# Side-chain swaps in a nanobody against UreD

The target is urease accessory protein UreD from Xanthomonadales, possibly a single domain of it: MIESDAAEARSAHAAGAPGPPPWHASLQLRLGRDGQSCTRLVHNHHRGPLRVQRVLYPEGPDLAHVLLLHPPGGIAGGDQKVAAGACLEWLPQEAILFDGADASQHMQIDLDATATLFGWDIVQLGRIAAGEQWLRGRWRQRLLLRRDGRERWREVADLTATDRLRDSPLGLGGHPVMATAWAAAPSMPAQQAELVEALRERATQFALPCGISWLPAPTELLLIRALGPSGELVRALLEGLWDALRPTLIGRDAHRPRIWDT

The starting nanobody, numbered sequentially like the target: QVQLQESGGGLVQAGGSLRLSCAASGSIDTYLFPGWYRQAPGKQREFVAISALILFSPAGSVKGRFTISRDNAKNTVYLQMNSLEPEDTAVYYCNVGQGPKEYWGQGTQVTVSA

The predicted pose of the binder on its target:
């Protein structure tokens, strides 16, 4: 493993809440298949507290689970590269924005033509279990998804704590937790209609606002959005959708990582 | 039930601008992530932009030319289209997705002449 600091230009600051001083962090990962048909973390670089804790192969050498140390407060960003035939499941725990937090997230994911991705991002506004509301602060997010060197999807979010978007039915509808999930695989364009219907049916079991859309060529991305009252409930919904999706997407049953319980 | 009505389409010369509107009515307290799609003759429907959590999320072909915005008091989402090109000619659709339901407007035609 070789470390380099290629992503430092992106930064974020967390301020105002109890916790560590403002900091910035970056994480750069590259996953590929070697000549032995194994998905491997072939490049791993971090600055600051966002870093890879461990790479595990609970389901065999074709699929790597990358466990992250995900600190409280602000997160600067990361770059992910997924080589031909490799599969990345990016399933972090929710990011909790403390009251007063000013945080930015940047992520770039580069997929080879035959690479597979499933990932999510869950943001919780305030330490809800402690009765905290997010009344001050700002949250910014950028995601850039490329396949074979071409941009397929870009997200830009910029939300202040007082923004009317939080209460709008065209926005967060008053929900303190929001999530987005992305799925992309070479097989999906041919199967997308059945996948969307199956996911929509599964989503009815969770009684949370959830939208599921296929974005056709040239994007070719399954997009899931969810809202809810707690990170636990939203994560349970996303786990349920992941369970429904994985057999078709990557040929494996979903196995909830035990590390999520710690 | 959610009802979506698009408006603002029409004929415009290359280099011109249009603003599309999507007005939402009905049981609107359950909307999630309204967006814009388009379909040119003989092509598959393609994504244009999504509102709400994302201030701007353009498809690559419209990056820098199209901007999405909203008026929360009117439950309306806008698509501002600048520097229009003949290749932007399509029917534009507003969409919201929520669980097992997906709601589409009837579409508004945009035609860009050379």
């Amino acid at each position: 493993m070789i470390e380099s600091d290629a992503a430092e230009a992106r930064s974020a600051h967390a301020a105002g809440a109890p916790g560590p001083p403002p900091w910035h962090a970056s994480l750069q990962l590259r996953l590929g298949r070697d000549g032995q048909s194994c998905t491997r973390l072939v490049h791993n670089h971090h600055r600051g507290p966002l870093r890879v804790q461990r790479v595990l192969y609970p389901e065999g050498p074709d699929l790597a689970h990358v466990l992250l140390l995900h600190p409280p407060g602000g997160i600067a960003g990361g770059d992910q590269k997924v080589a031909a035939g490799a599969c990345l499941e990016w399933l972090p725990q929710e990011a909790i924005l403390f009251d007063g937090a000013d945080a930015s997230q940047h992520m770039q994911i580069d997929l080879d033509a035959t690479a597979t991705l499933f990932g999510w991002d869950i943001v919780q506004l305030g330490r809800i279990a402690a009765g905290e509301q997010w009344l001050r602060g700002r949250w910014r997010q950028r995601l850039l998804l490329r396949r074979d060197g071409r941009e397929r999807w870009r997200e830009v979010a910029d939300l202040t704590a007082t923004d009317r978007l939080r209460d709008s039915p065209l926005g967060l509808g008053g929900h303190p937790v929001m999530a987005t999930a992305w799925a992309a695989a070479p097989s999906m364009p041919a199967q997308q209609a059945e996948l969307v219907e199956a996911l929509r049916e599964r989503a009815t079991q969770f009684a949370l606002p959830c939208g599921i859309s296929w974005l056709p060529a040239p994007t070719e991305l399954l997009l899931i959005r969810a809202l809810g009252p707690s990170g636990e409930l939203v994560r349970a919904l996303l786990e349920g959708l992941w369970d429904a999706l994985r057999p078709t997407l990557i040929g494996r049953d979903a196995h909830r990582p035990r590390i999520w319980d710690t | 039930q959610v009802q979506l009505q698009e408006s603002g389409g029409g004929l415009v010369q290359a280099g011109g601008s249009l603003r599309l509107s999507c007005a939402a009515s009905g049981s609107i307290d359950t909307y999630l992530f309204p967006g814009w799609y388009r379909q040119a003759p003989g092509k598959q429907r393609e994504f244009v932009a999504i509102s709400a959590l994302i201030l701007f999320s353009p498809a690559g072909s419209v990056k820098g030319r199209f901007t999405i915005s909203r008026d929360n008091a009117k439950n309306t989402v806008y698509l501002q289209m600048n520097s229009l090109e003949p290749e932007d000619t399509a029917v534009y659709y507003c969409n919201v997705g929520q669980g097992p339901k997906e709601y589409w407007g009837q579409g508004t035609q945009v035609t860009v002449s050379a």

All structures and binding effects here are computed estimates, untested by experiment.

1. The first round is I54F+P100F. In the binder's CDR2, I54 rests against target strand residues W153, E155 and R225, while P100 in CDR3 meets helix residues R200 and T204. As a result of these swaps, predicted affinity falls, and the starting design remains the current lead. Neither phenylalanine can be placed reliably. The added bulk may disturb the fit, but either swap could be responsible.

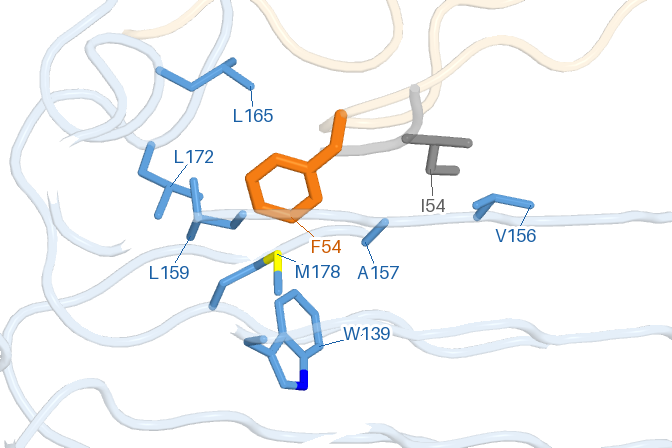
I54F, with the old side chain gray, the new one orange and target residues, including W139, L159 and L172, blue. Here and below, any dashes link polar atoms that lie close in one sampled model; some don't hold up in repeat predictions, and the text doesn't count them.

2. L53G removes a CDR2 side chain that touches target L172 and M178. The swap is predicted to make the binder much tighter and is carried forward. G53 only grazes target L170 and G171, but its neighbors gain hydrophobic contacts: I54 with target L159 and L172, and L55 with target A157. Glycine's small size and flexibility probably let the loop settle closer.

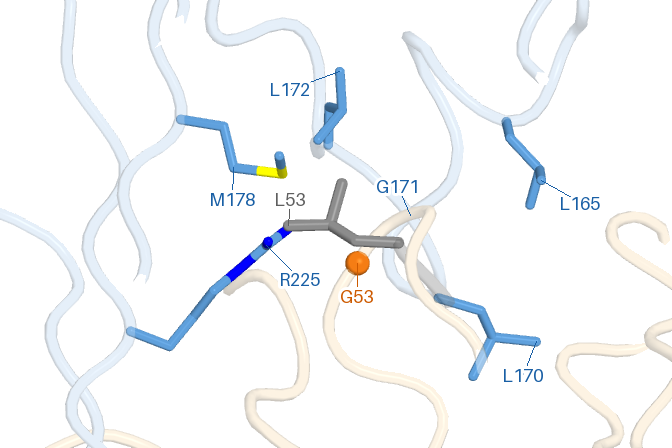
L53G with target L170, G171, L172 and M178.

3. S57D alters a CDR2 serine that lies against target W153 and hydrogen-bonds to the backbone of R154. Relative to the current lead, the variant is predicted to bind worse and is dropped. D57 touches target R154 without forming a salt bridge, and both original interactions disappear, alongside other contact shifts. A small neutral hydroxyl seems to suit this strand better than a charge.

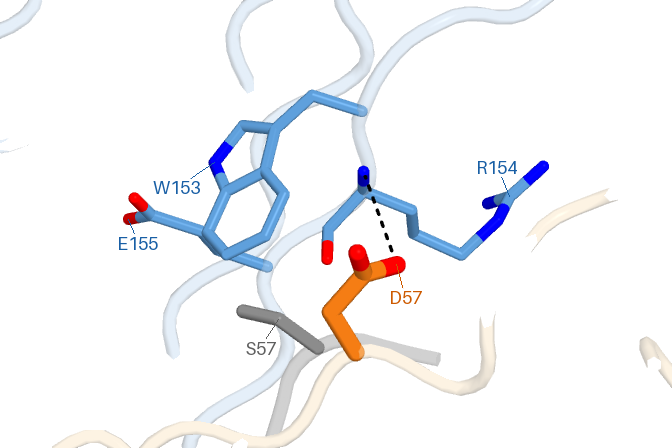
S57D with target W153, R154 and E155.

4. Y31W enlarges a CDR1 residue that covers target loop residues P169 and L170, with a backbone-to-backbone hydrogen bond to P169. With this swap, the current lead is expected to be roughly matched, so it stays. W31 keeps the hydrogen bond and the L170 contact but loses the packing against P169. The larger ring apparently finds nothing extra to grip.

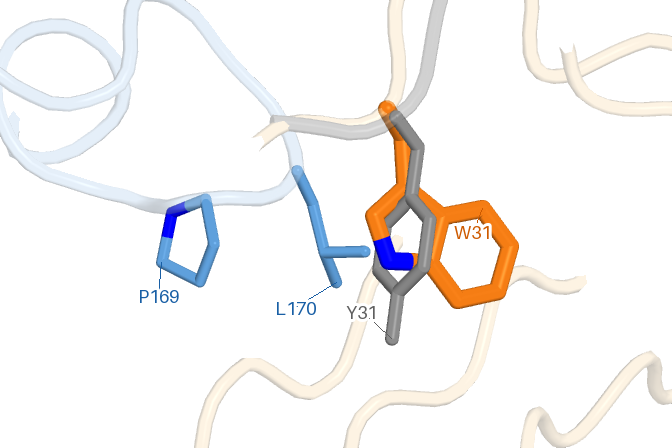
Y31W with target P169 and L170.

5. Next comes T30S+S51D. T30 in CDR1 contacts target P169 and L227, and S51 in CDR2 brushes target L170. Following these swaps, the modeled complex is less stable, and both are discarded. S30 only skims target G173, H175, P209 and L227, while D51 makes no lasting contact. Losing a methyl group or placing a charge near a leucine could each be costly.

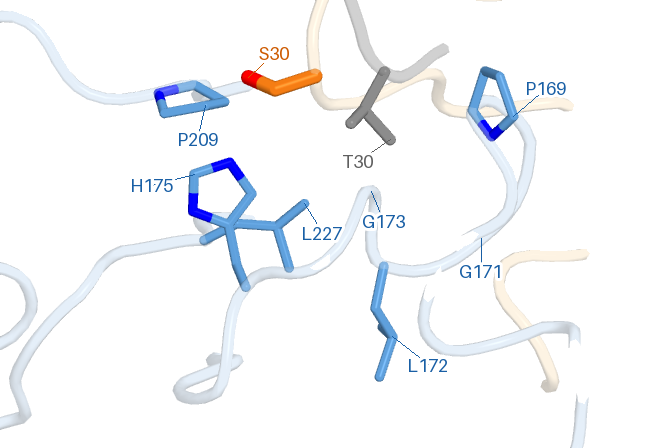
T30S with target P169, G173, H175, P209 and L227.

6. L32Y puts an aromatic ring in CDR1, where leucine lies across target C210 and G211. The computed verdict on L32Y is a roughly neutral change, and leucine stays. Y32 touches the same residues, suggesting that its ring and hydroxyl add little.

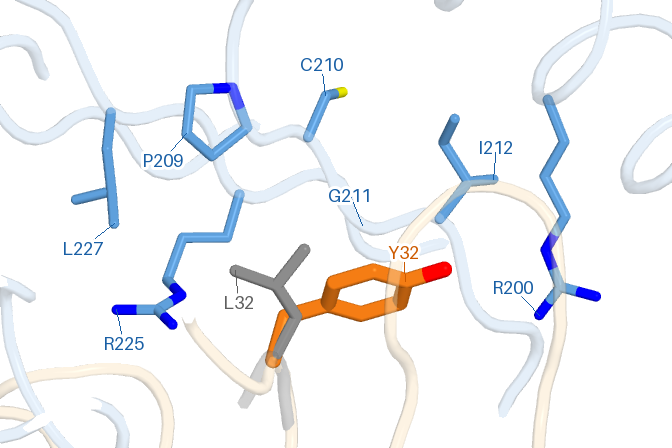
L32Y with target C210 and G211.

7. Y31F+L55F changes both CDR1 and CDR2. Y31 holds target P169 and L170, while L55 touches target E155, A157 and T180. As a result of the pair, predicted affinity rises, and this design becomes the current lead. F31 retains the backbone bond to P169 and the packing against L170. F55 leaves T180 but spreads over target W139, Q141, E155, A157 and M178. Either that wider coverage or the removal of tyrosine's hydroxyl might help; this round cannot separate them.

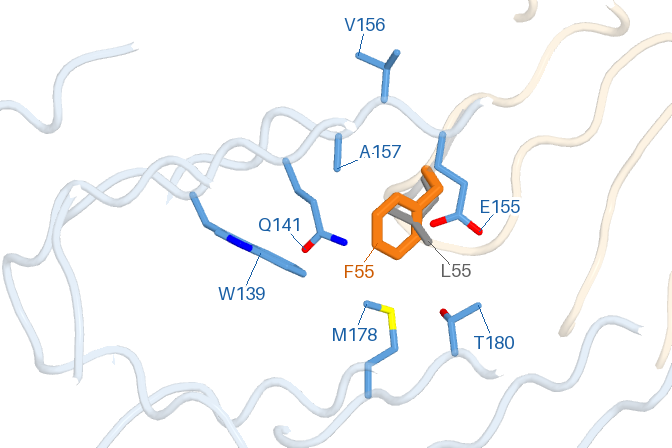
L55F with target W139, Q141, E155, A157, M178 and T180.

8. F55L restores leucine in place of the CDR2 ring that spans target W139, Q141, E155, A157 and M178. It is expected to leave the binder neither tighter nor looser, and the current lead keeps F55. L55 reaches only target E155 and A157, so the ring's extra contacts seem dispensable. That points to Y31F as the main source of the previous gain, although its contacts do not show why.

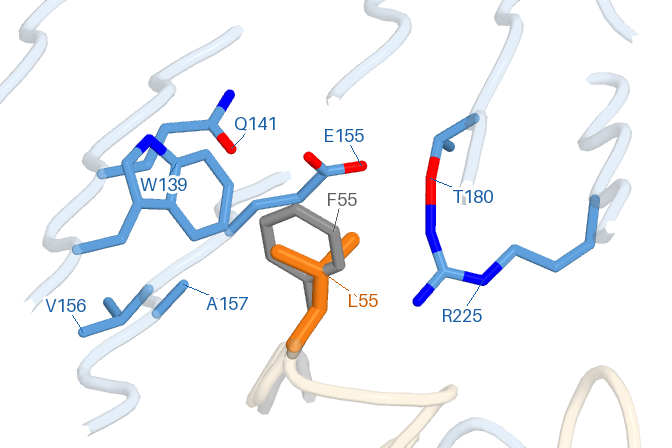
F55L with target W139, Q141, E155 and A157.

9. E102P replaces a CDR3 glutamate that leans on target R200 and forms a salt bridge with it. The variant is predicted to bind worse than the current lead and is set aside. P102 has no persistent target contact. The lost charge pairing is the likely cause, though proline may also constrain the backbone.

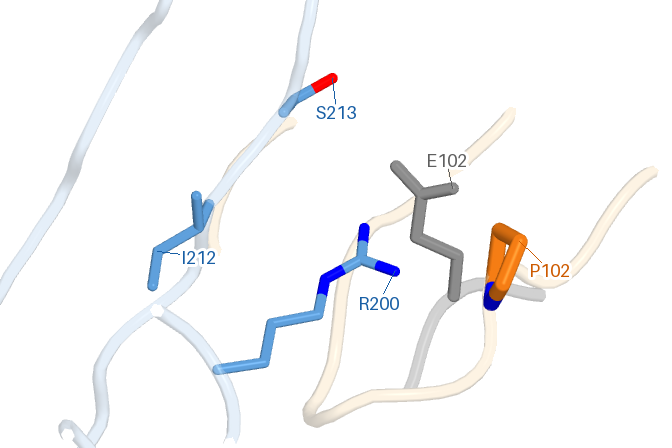
E102P with target R200, I212 and S213.

10. L32A+I54V shortens two hydrophobic side chains. L32 now contacts target P209, C210, G211, R225 and L227, and I54 nestles among target W139, A157, L159 and L172. If these swaps go ahead, the current lead is expected to be by far the better binder, so neither is kept. A32 loses its hold, and V54 touches only target L165 and L172. Binder F31 also loses its bond to target P169 and its contact with L170. Underfilling either patch may shift the loops, but the blame cannot be divided.

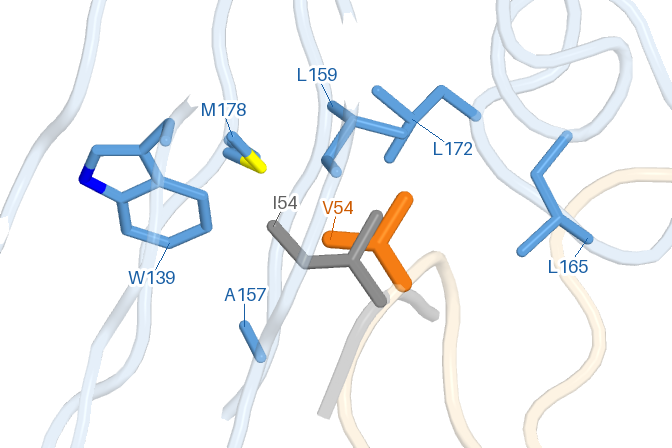
I54V with target W139, A157, L159, L165 and L172.

11. I54R, made alone, introduces a charge where the CDR2 isoleucine meets target W139, A157, L159 and L172. Following this swap, the complex is predicted to be much less stable, and isoleucine stays. R54 retains only A157, and binder L32 loses target R225. This hydrophobic pocket probably accommodates a long, charged side chain poorly.

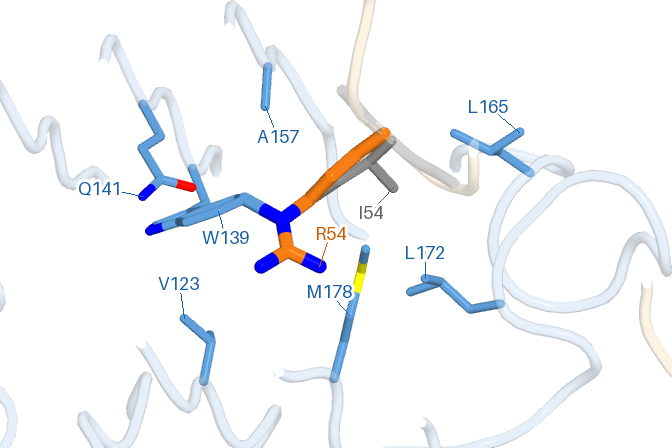
I54R with target W139, A157, L172 and M178.

12. In I50M+P100W, the outgoing CDR2 isoleucine contacts target W153 and L215, and the CDR3 proline sits lightly against target R200 and T204. The pair is computed to be about neutral and is not adopted. M50 keeps W153 and trades L215 for L223, while W100 lies against target A203, T204 and C210. Both sites may tolerate other hydrophobic shapes, unless opposing effects cancel.

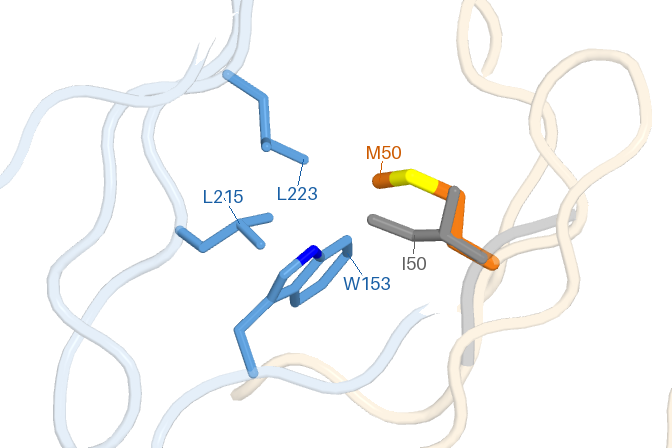
I50M with target W153, L215 and L223.

13. T30F places a ring where the CDR1 threonine touches target L227. As a result, predicted affinity drops, and the current lead is unchanged. F30 contacts target P169, G173 and P209 instead of L227. These new contacts apparently fail to make up for threonine's compact fit.

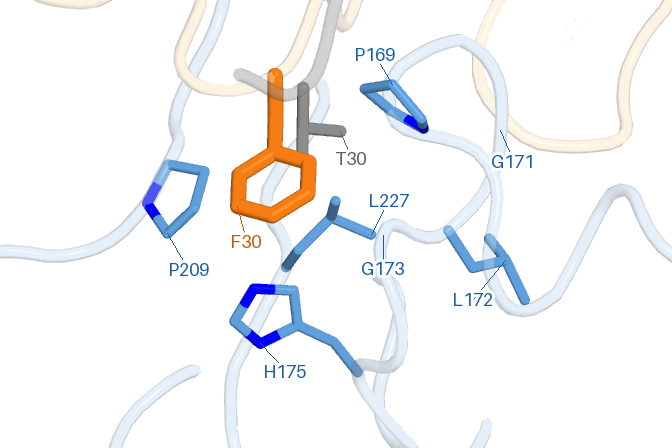
T30F with target P169, G173, P209 and L227.

14. G97N adds a side chain to a CDR3 position with no consistent target contact. The swap is predicted to yield a tighter binder and joins the current lead. N97 only brushes target R200 and I212, which hardly explains the gain. Replacing a flexible glycine may steady the loop.

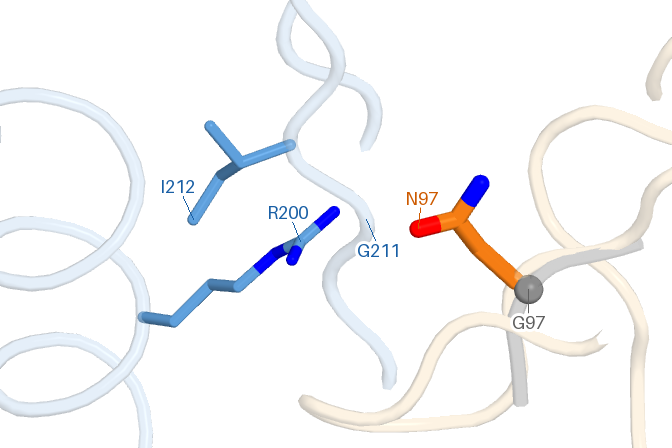
G97N with target R200, G211 and I212.

15. P100Q changes the CDR3 proline, which now grazes target R200, T204 and C210. The variant is expected to bind about as well as the current lead, so proline stays. Q100 rests against R200 and hydrogen-bonds to the backbone of C210. That bond may merely offset the cost of shedding water and giving up proline's rigidity.

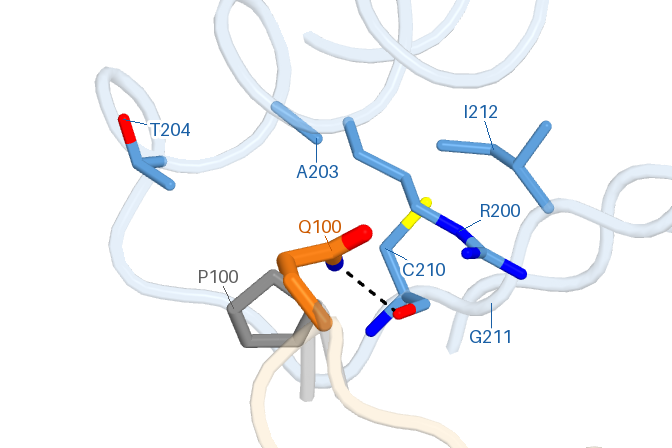
P100Q with target R200, T204 and C210.

16. F33N+F55I removes two rings. F33 in CDR1 covers target G211, I212, S213, L223, I224 and R225, while F55 in CDR2 contacts target Q141, E155, A157, M178 and R225. The current lead is expected to be about matched, and it is retained. N33 touches G211 and R225 and hydrogen-bonds to S213; I55 keeps only E155. Binder N97 also gains a hydrogen bond to the backbone of target I212, so polar interactions may compensate for lost packing.

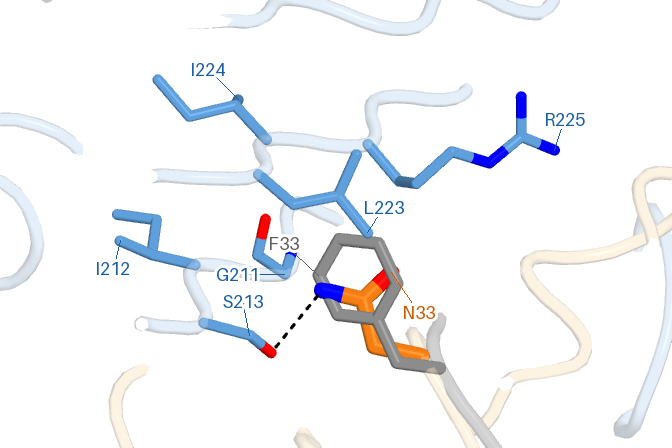
F33N with target G211, S213, L223 and R225.

17. L32F enlarges the CDR1 leucine set against target P209, C210, G211, R225 and L227. Following the swap, the computed complex is less stable, and leucine stays. F32 touches the same residues, while elsewhere some contacts form and others break, including binder Y37 with target L215. The contacts do not clearly explain the loss, especially as tyrosine was tolerated in an earlier lead.

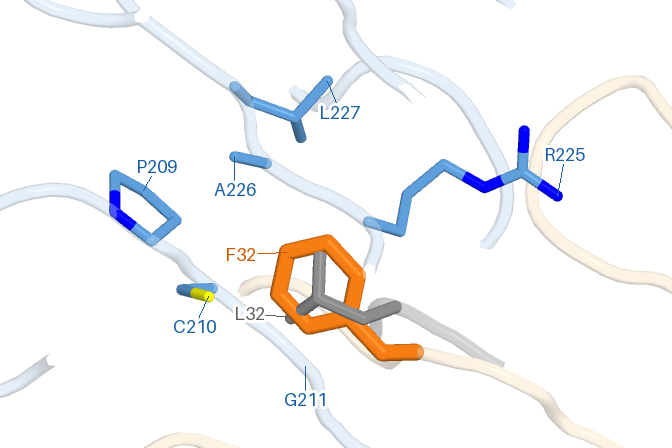
L32F with target P209, C210, G211, R225 and L227.

The best design combines Y31F+L53G+L55F+G97N. Its interface is modeled with confidence, and it is predicted to bind far better than the start.

Its sequence: QVQLQESGGGLVQAGGSLRLSCAASGSIDTFLFPGWYRQAPGKQREFVAISAGIFFSPAGSVKGRFTISRDNAKNTVYLQMNSLEPEDTAVYYCNVNQGPKEYWGQGTQVTVSA

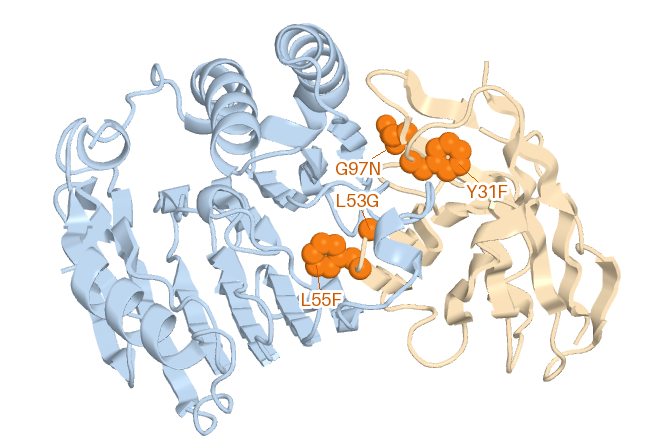
The final complex, with the target pale blue, the binder pale orange and side chains that differ from the start as orange spheres.

Against UreD, the predictions favor well-fitted hydrophobic packing supported by specific polar interactions. In the binder's CDR2, they favor glycine at 53 and isoleucine at 54, which fills the target pocket around W139, L159 and L172. In CDR1, they favor threonine at 30, phenylalanine at 31 against the target's P169 and L170, and leucine at 32 across its P209 to G211 stretch. The preferred polar residues are binder S57 at the backbone of target R154, E102 opposite target R200, and N97 in CDR3.

Binder F33 and the framework residues Y37 and F47 extend the packing over the target's strands, though the ring at 33 may be replaceable. Positions 55 and 100 also appear permissive, and extra contacts there bring no clear predicted gain. The predictions argue against arginine at 54, aspartate at 57, phenylalanine at 30 or 32, proline at 102, and shrinking 32 and 54 together.